Substitutions in a minibinder against a Bacteroidales sigma factor

The target is a sigma-70 family RNA polymerase sigma factor from Bacteroidales.

Target sequence: MQEISFRDNILPLKDKLFRLALRIMFDRAEAEDIVQDALIKVWNKRDEWGELESIEAYCLTVVRNLAIDRSQKKEVQNLTLTPETQEMPDAQTPESQFERNEQFQLVHRLVNELPEKQRTIVQLRDIEGKSYKEIAGVLGITEEQVKVNLFRARQRIKLKYSEINDYGL

Starting minibinder sequence: MLDEFLDEIFEILREASRSSGGRYRRLVDIAEQKTRRYLRTSGLSEPDRMMVRFLLFFIRIVFSR

A model of the two together, with the target as the first chain:
């Protein structure tokens, strides 16, 4: 318990937690709110930190659960929560040529169009670099299930990319 | 610097797009291996590391067989 500190072990995760929340919510303000709520929830359980195999996996699990719950409540109330409304606003960040690259933007959109479990697996594995074991823990599934979902997600993105962009290259 | 690295990789990928067969595969392999090597560079900031990891994912999705 005394080996885990909020400042040294949890606060450095904030951006990673935000990126996962954004991948689920598709809204920056809501993702920020999810991360704040998650950090409070993690802090309130601080007496239990010593029992965790991984504080990072726990934080990711908390973020995912809060984001899924909120997105489901929005879906019921609004009847529409689609990746097409997720903003990639160029106006806020006159970013590098790569962030404005149409092929990059297309791949980001295709990841966002995956079912939530596959989106989370791609985000954690291919973008954040987490191990299959860590991802399995976050999602509460087996490593074999992580591998199968990852393969299917990658294949789906590849196929859709080819259908959309065959004449672009 | 990250921008110079990204310019190099996209130049290789643009050339791969104009190629076929073995030359295509070699250029894509070169881009992927350079990206993996760059990802191991010490001193990358977290935002830069995330960009390089996404570039690696992009190469695998868009330019793999």
């Amino acid at each position: 318990m005394q080996e885990i500190s909020f400042r040294d072990n949890i606060l450095p995760l904030k951006d990673k937690l935000f990126r996962l929340a954004l991948r689920i919510m598709f809204d920056r303000a809501e993702a920020e709110d999810i991360v704040q709520d998650a950090l409070i929830k993690v802090w309130n359980k601080r007496d239990e930190w010593g029992e965790l195999e991984s504080i990072e996996a726990y934080c990711l699990t908390v973020v995912r659960n809060l984001a899924i719950d909120r997105s489901q409540k929005k879906e019921v109330q609004n009847l529409t929560l689609t990746p097409e409304t997720q903003e990639m606003p160029d106006a806020q960040t006159p970013e590098s040529q790569f962030e404005r690259n149409e092929q990059f933007q297309l791949v980001h959109r295709l990841v966002n169009e995956l079912p939530e479990k596959q989106r989370t697996i791609v985000q954690l594995r291919d973008i954040e670099g987490k191990s299959y074991k860590e991802i399995a823990g976050v999602l509460g599934i087996t490593e074999e299930q992580v591998k199968v979902n990852l393969f299917r997600a990658r294949q789906r993105i590849k196929l859709k990319y080819s259908e959309i962009n065959d004449y672009g290259l | 610097m990250l921008d110079e690295f990204l310019d190099e990789i996209f130049e290789i990928l643009r050339e791969a797009s104009r190629s076929s067969g073995g030359r295509y595969r070699r250029l894509v392999d070169i881009a992927e291996q350079k990206t993996r090597r760059y990802l191991r560079t010490s001193g990358l900031s977290e935002p830069d590391r995330m960009m390089v990891r996404f570039l690696l994912f992009f190469i695998r999705i868009v330019f793999s067989r």

All structures and binding outcomes described here are computed predictions, not measured results.

Trial 1 makes the substitutions F10→Y and V62→Y in the starting binder, and the pair is disfavored by the calculation. In the parent sequence, F10 on the first helix rests against target F104, and V62 on the third helix against target Y161. The variant cannot be placed reliably on the target. Either the added hydroxyl at 10 or the added bulk at 62 could be responsible.

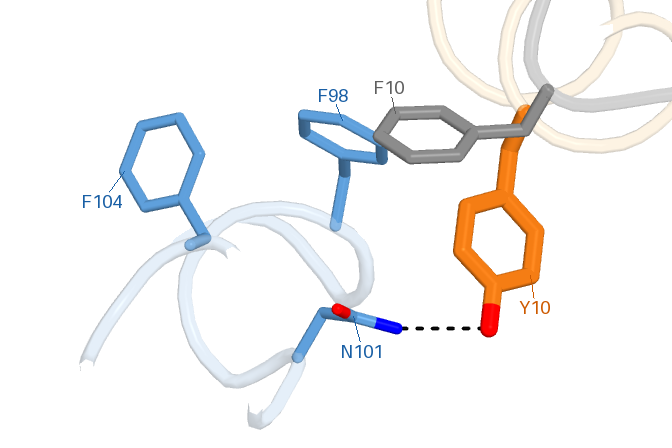
F10→Y is shown with the old side chain in gray, the new one in orange, and target F98, N101 and F104 in blue. These views use one predicted model apiece and draw its polar contacts as dashes; only those that persist from model to model count as bonds in the text.

Trial 2 combines F57→I with F58→W and is expected to reduce affinity. Binder F57 lies against target V107, V111, V122 and D126, while F58 meets target Q103, F104 and V107. With one ring removed and the other enlarged, no dependable binding mode emerges, suggesting that this largely hydrophobic surface is sensitive to shape.

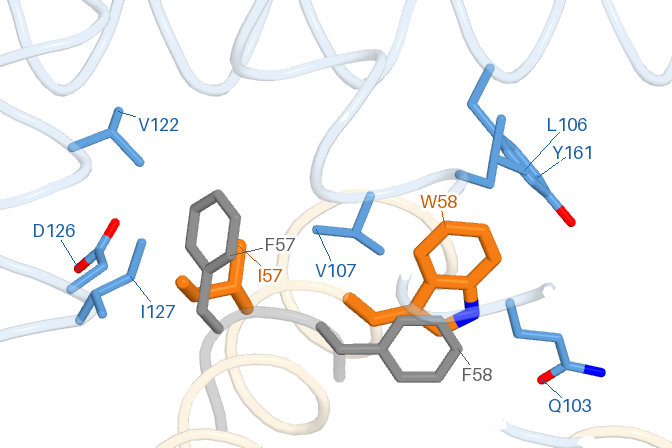
F57→I and F58→W, with target residues including Q103, V107, V122 and D126.

In trial 3, F10→G and F58→I leave predicted binding about the same. Isoleucine still contacts target F104 and V107, while glycine gives up F104 and only grazes target F98. The binder shifts, bringing its R53 against target G129. A branched hydrophobic residue thus seems tolerable at 58, at least in this pairing. Neither substitution is kept.

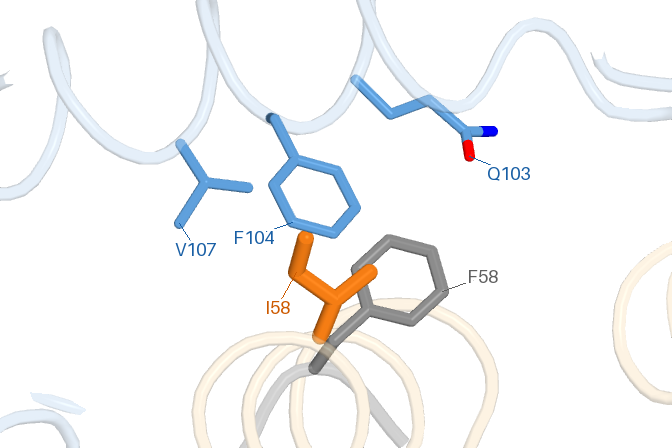
F58→I beside target Q103, F104 and V107.

Trial 4, D3→S with F57→Y, is computed to be unfavorable. Binder D3 only brushes target S96, whereas F57 sits among the target's valines, and the variant has no clear placement. The cost of burying a tyrosine hydroxyl is a plausible cause, although the two effects are not separated.

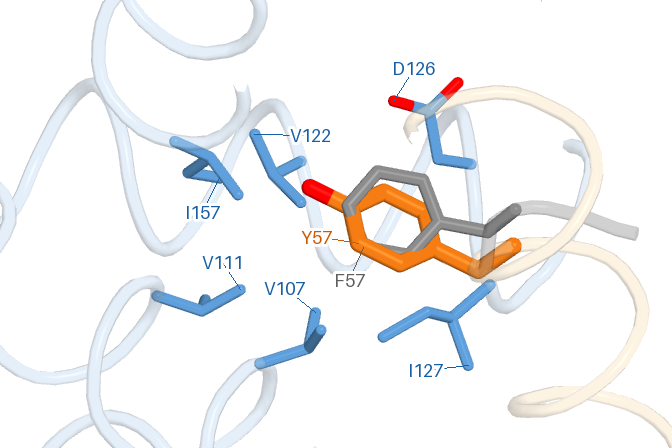
F57→Y among target residues including V107, V111, V122 and D126.

With F57→W and F58→D in trial 5, the modelled interface deteriorates. Both original rings touch target V107, and their replacements yield no convincing complex. Tryptophan may be too large for its site, and aspartate would put a charge against nonpolar side chains.

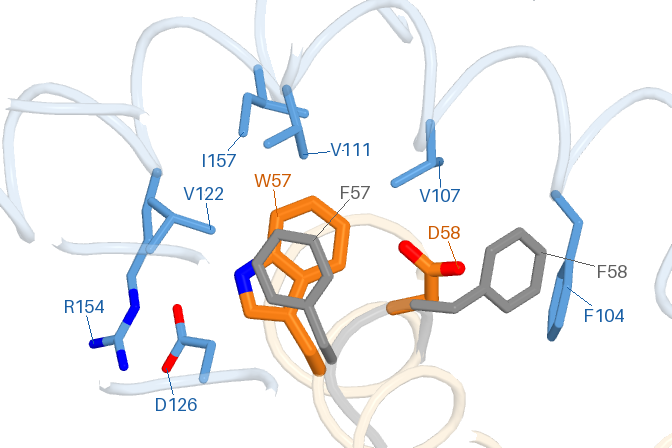
F57→W and F58→D laid onto the parent's pose, near target F104, V107, V111 and D126.

Trial 6 tests R53→Y alone, which the calculation disfavors. The arginine only skims target D126, I127, E128 and G129, yet the binding mode becomes uncertain without it. Such light contact explains little, though a flexible, positive side chain may suit this acidic stretch better than a rigid ring.

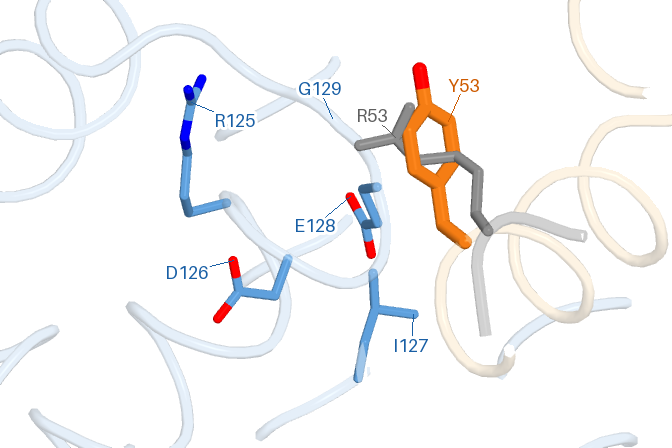
R53→Y alongside the target stretch from R125 to G129.

Trial 7 pairs F10→M with S64→D and is expected to enhance affinity. Binder position 10 trades its packing against target F104 for glancing contact with N101 and Q103. Binder position 64 loses a hydrogen bond to target K158 and finds no stable partner. These contacts do not explain the gain, and neither substitution can be credited alone. Both enter the parent sequence.

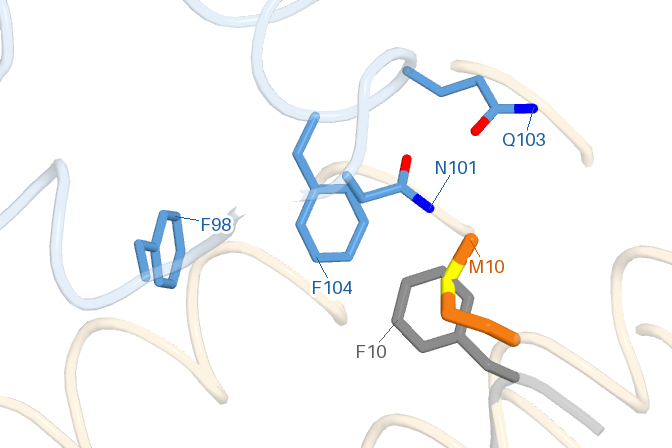
F10→M near target F98, N101, Q103 and F104.

F57→V, in trial 8, is strongly disfavored by the calculation. The phenylalanine spans target V107, V111, V122 and D126, and the valine variant has no well-defined position on the target. This trial isolates position 57 and suggests that hydrophobicity is not enough there: valine probably lacks the reach to fill the site.

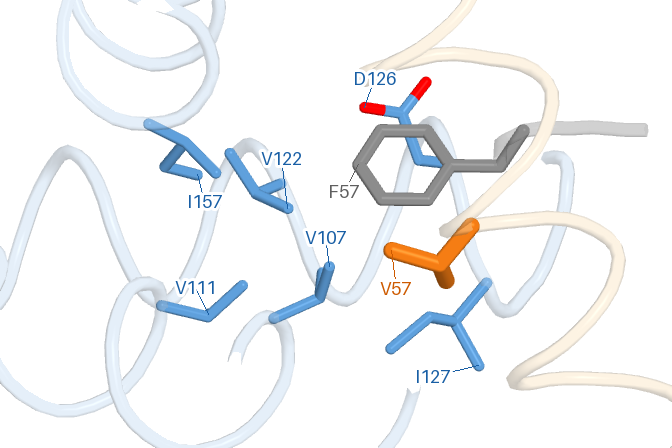
F57→V with target residues including V107, V111, V122 and D126.

Trial 9 introduces V62→S, with essentially no change in predicted affinity. Serine keeps the contact with target Y161, so a small polar residue appears acceptable. Elsewhere, binder R53 gains contact with target E128 and a hydrogen bond to the backbone of I127. Binder E46 loses its salt bridge to target R19 and approaches the like-charged E128. These changes may offset one another, and V62 stays.

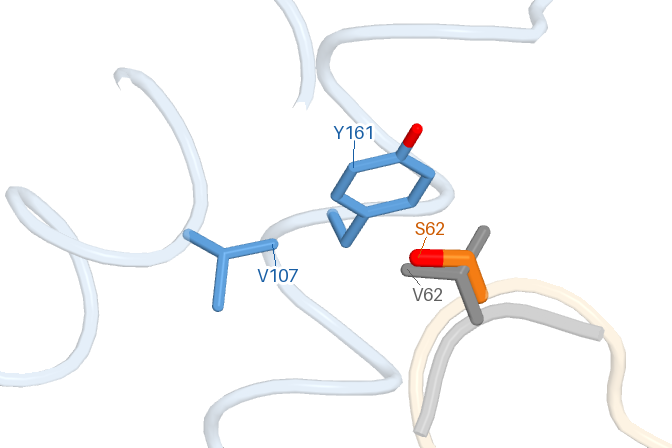
V62→S beside target V107 and Y161.

In trial 10, F58→R makes the modelled interface deteriorate sharply. The ring's packing against target Q103, F104 and V107 gives way to an unresolved binding mode. Given the tolerance for isoleucine in trial 3, the likely problem is a charge in a nonpolar site more than the loss of aromaticity.

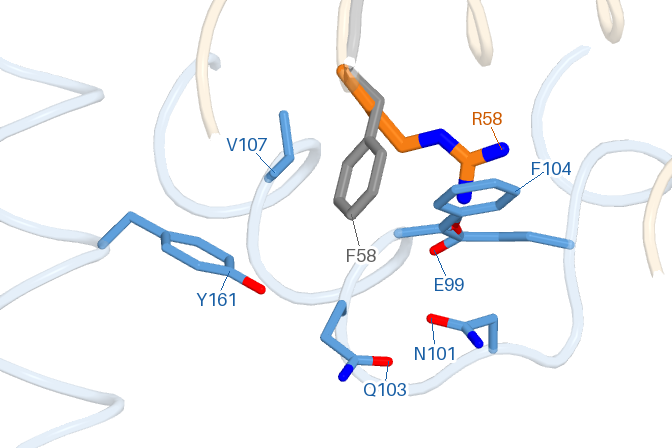
F58→R laid onto the parent's pose, with target residues including Q103, F104 and V107.

Trial 11 combines F54→Y and I61→R and is computed to be highly unfavorable. Binder F54 contacts target F104, V107, H108 and I127, while I61 lies along target R154, I157 and K158. No reliable complex is predicted for the variant. Arginine may be repelled by its positive neighbors, and the tyrosine hydroxyl may fit poorly, but their shares are unknown.

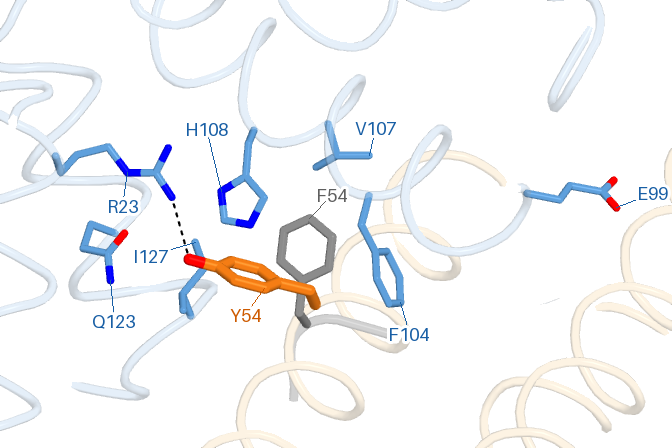
F54→Y with target residues including F104, V107, H108 and I127.

M51→E and F54→S, together in trial 12, are expected to reduce affinity. Binder M51 rests on target F98, whereas glutamate just reaches target Q97 and R100. Serine makes only faint contact with target F98, F104 and H108 in place of the ring's broad packing. New contacts from binder R60 to target R154 and binder I61 to target V107 apparently cannot replace the lost hydrophobic surface.

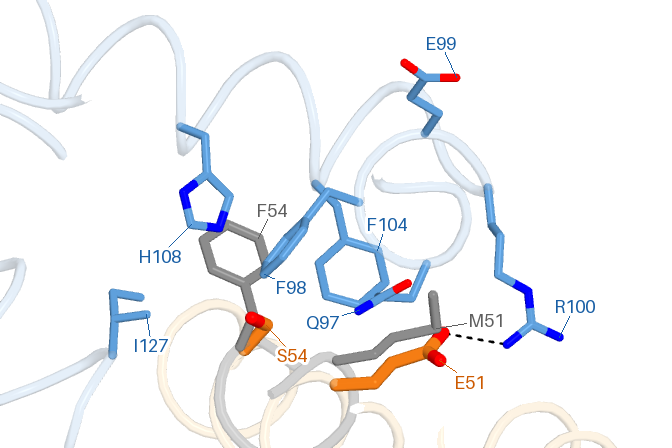
M51→E and F54→S near target residues including Q97, F98, R100, F104 and H108.

Trial 13 makes F57→N and R65→I, and the calculation heavily disfavors the result. Binder R65 has only marginal contact with target K158, while F57 fills the valine-lined site. The variant has no trustworthy placement. A short polar residue at 57 is the likelier cause, in keeping with trial 8.

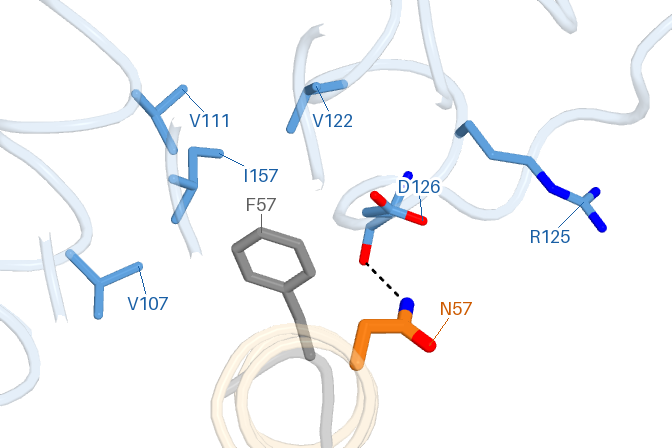
F57→N among target residues including V107, V111, V122 and D126.

With D48→E in trial 14, the modelled interface improves. Neither side chain holds a lasting contact with the target, so the contacts offer no explanation. Glutamate generally suits helices better than aspartate and may stabilize the binder's third helix. The substitution is carried forward.

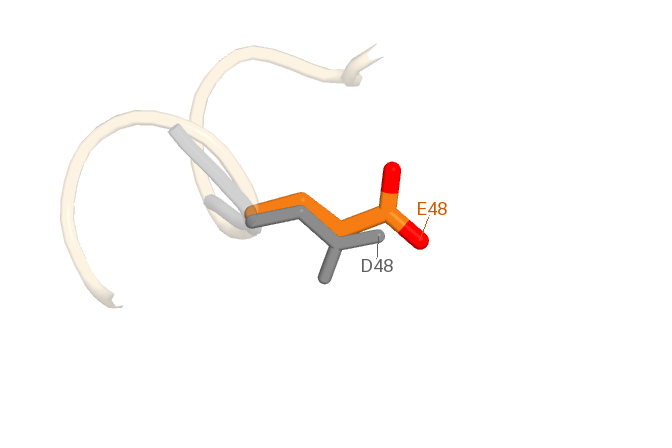
D48→E, with no target residue close enough to be drawn.

Trial 15, F63→L, is computed to be unfavorable. Phenylalanine lightly touches target L169, and leucine has no consistent partner. Binder M10 and V62 gain contacts with target F98 and V107, respectively, while binder M50 and I61 lose theirs with target I127 and K158. The ring may matter indirectly, by helping to position its helix.

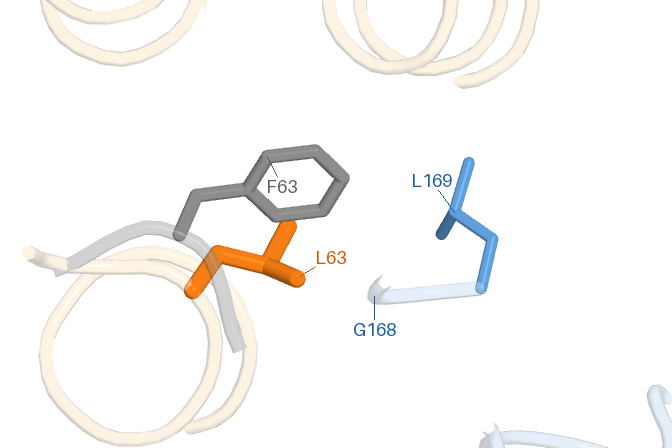
F63→L near target G168 and L169.

In trial 16, R25→K with M50→I is favored by the calculation. Binder position 25, on the second helix, makes no persistent target contact in either form. Isoleucine at 50 keeps methionine's contacts with target R19 and I127 and adds E128. Binder M10 gains target F98 and binder R53 gains target I127, although binder L55 leaves target F104 and binder E46 nears the like-charged target D15. Better packing around 50 is a reasonable inference, but it is not isolated. Both substitutions join the parent sequence.

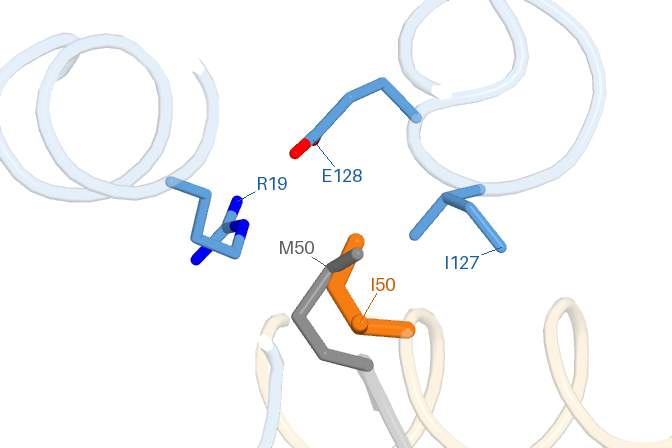
M50→I beside target R19, I127 and E128.

Trial 17 introduces P47→Y, which is expected to reduce affinity. Proline has no regular target partner, whereas tyrosine reaches target L22, R28 and E95. The binder moves, bringing its M51 and F54 onto target F26, while its M10 loses target F98 and its I50 loses target E128. The new contacts seem to come at the expense of a better overall fit.

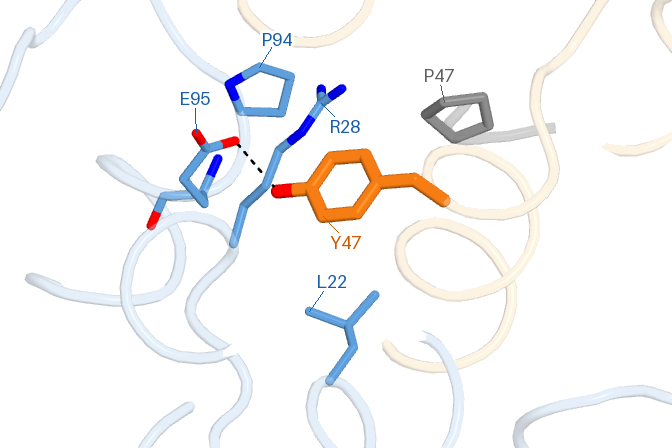
P47→Y with target L22, R28, P94 and E95.

F54→M, in trial 18, is computed to be roughly neutral. Methionine retains target F104 and I127 but gives up V107 and H108. Binder F58 exchanges target V107 for F98, binder I61 picks up V107, and binder M10 loses target F104. A long nonpolar side chain can apparently stand in for the ring as its neighbors adjust. The parent sequence keeps F54.

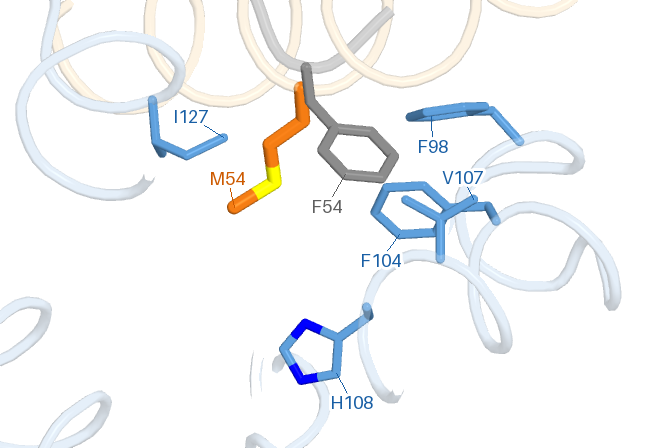
F54→M among target F98, F104, V107, H108 and I127.

The best design overall is the one from trial 16, carrying F10→M, R25→K, D48→E, M50→I and S64→D. It is strongly favored over the starting design by the calculation, and its interface is predicted with confidence.

Final minibinder sequence: MLDEFLDEIMEILREASRSSGGRYKRLVDIAEQKTRRYLRTSGLSEPERIMVRFLLFFIRIVFDR

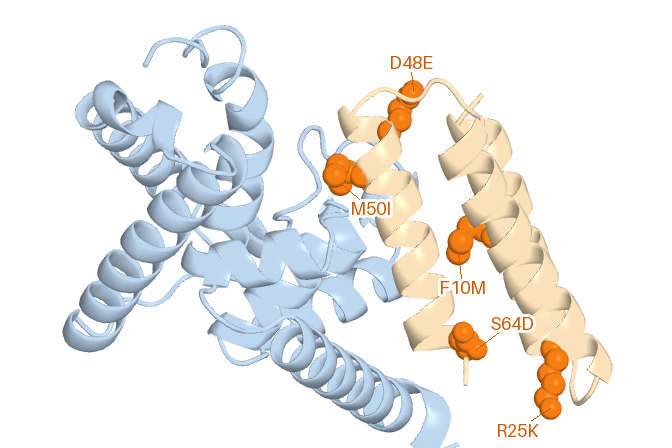
The final complex, with the target in pale blue, the binder in pale orange, and side chains that differ from the start as orange spheres.

The predictions favor a binder whose third helix presents a hydrophobic face built on positions 54, 57, 58 and 61. At 57 they favor phenylalanine, set against target V107, V111, V122 and D126. Every variant that replaces it fares worse, although only valine is tested alone. Binder positions 54 and 58, around target F104 and V107, appear to need sizeable nonpolar side chains, with methionine tolerated at 54 and isoleucine, in one pairing, at 58. Binder I61 covers target R154, I157 and K158, while position 62 accepts valine or serine beside target Y161.

Around this core, the favored design places binder I50 and R53 against target I127 and E128, and binder L6 and M10 against target F98. Salt bridges join binder E46 to target R19 and binder R60 to target D126, though each also has a like charge nearby. Glutamate at 48 and phenylalanine at 63 are preferred despite little or no direct contact. The predictions argue against charged or small polar residues on the hydrophobic core, against resizing F57, and against tyrosine at binder positions 47 or 53.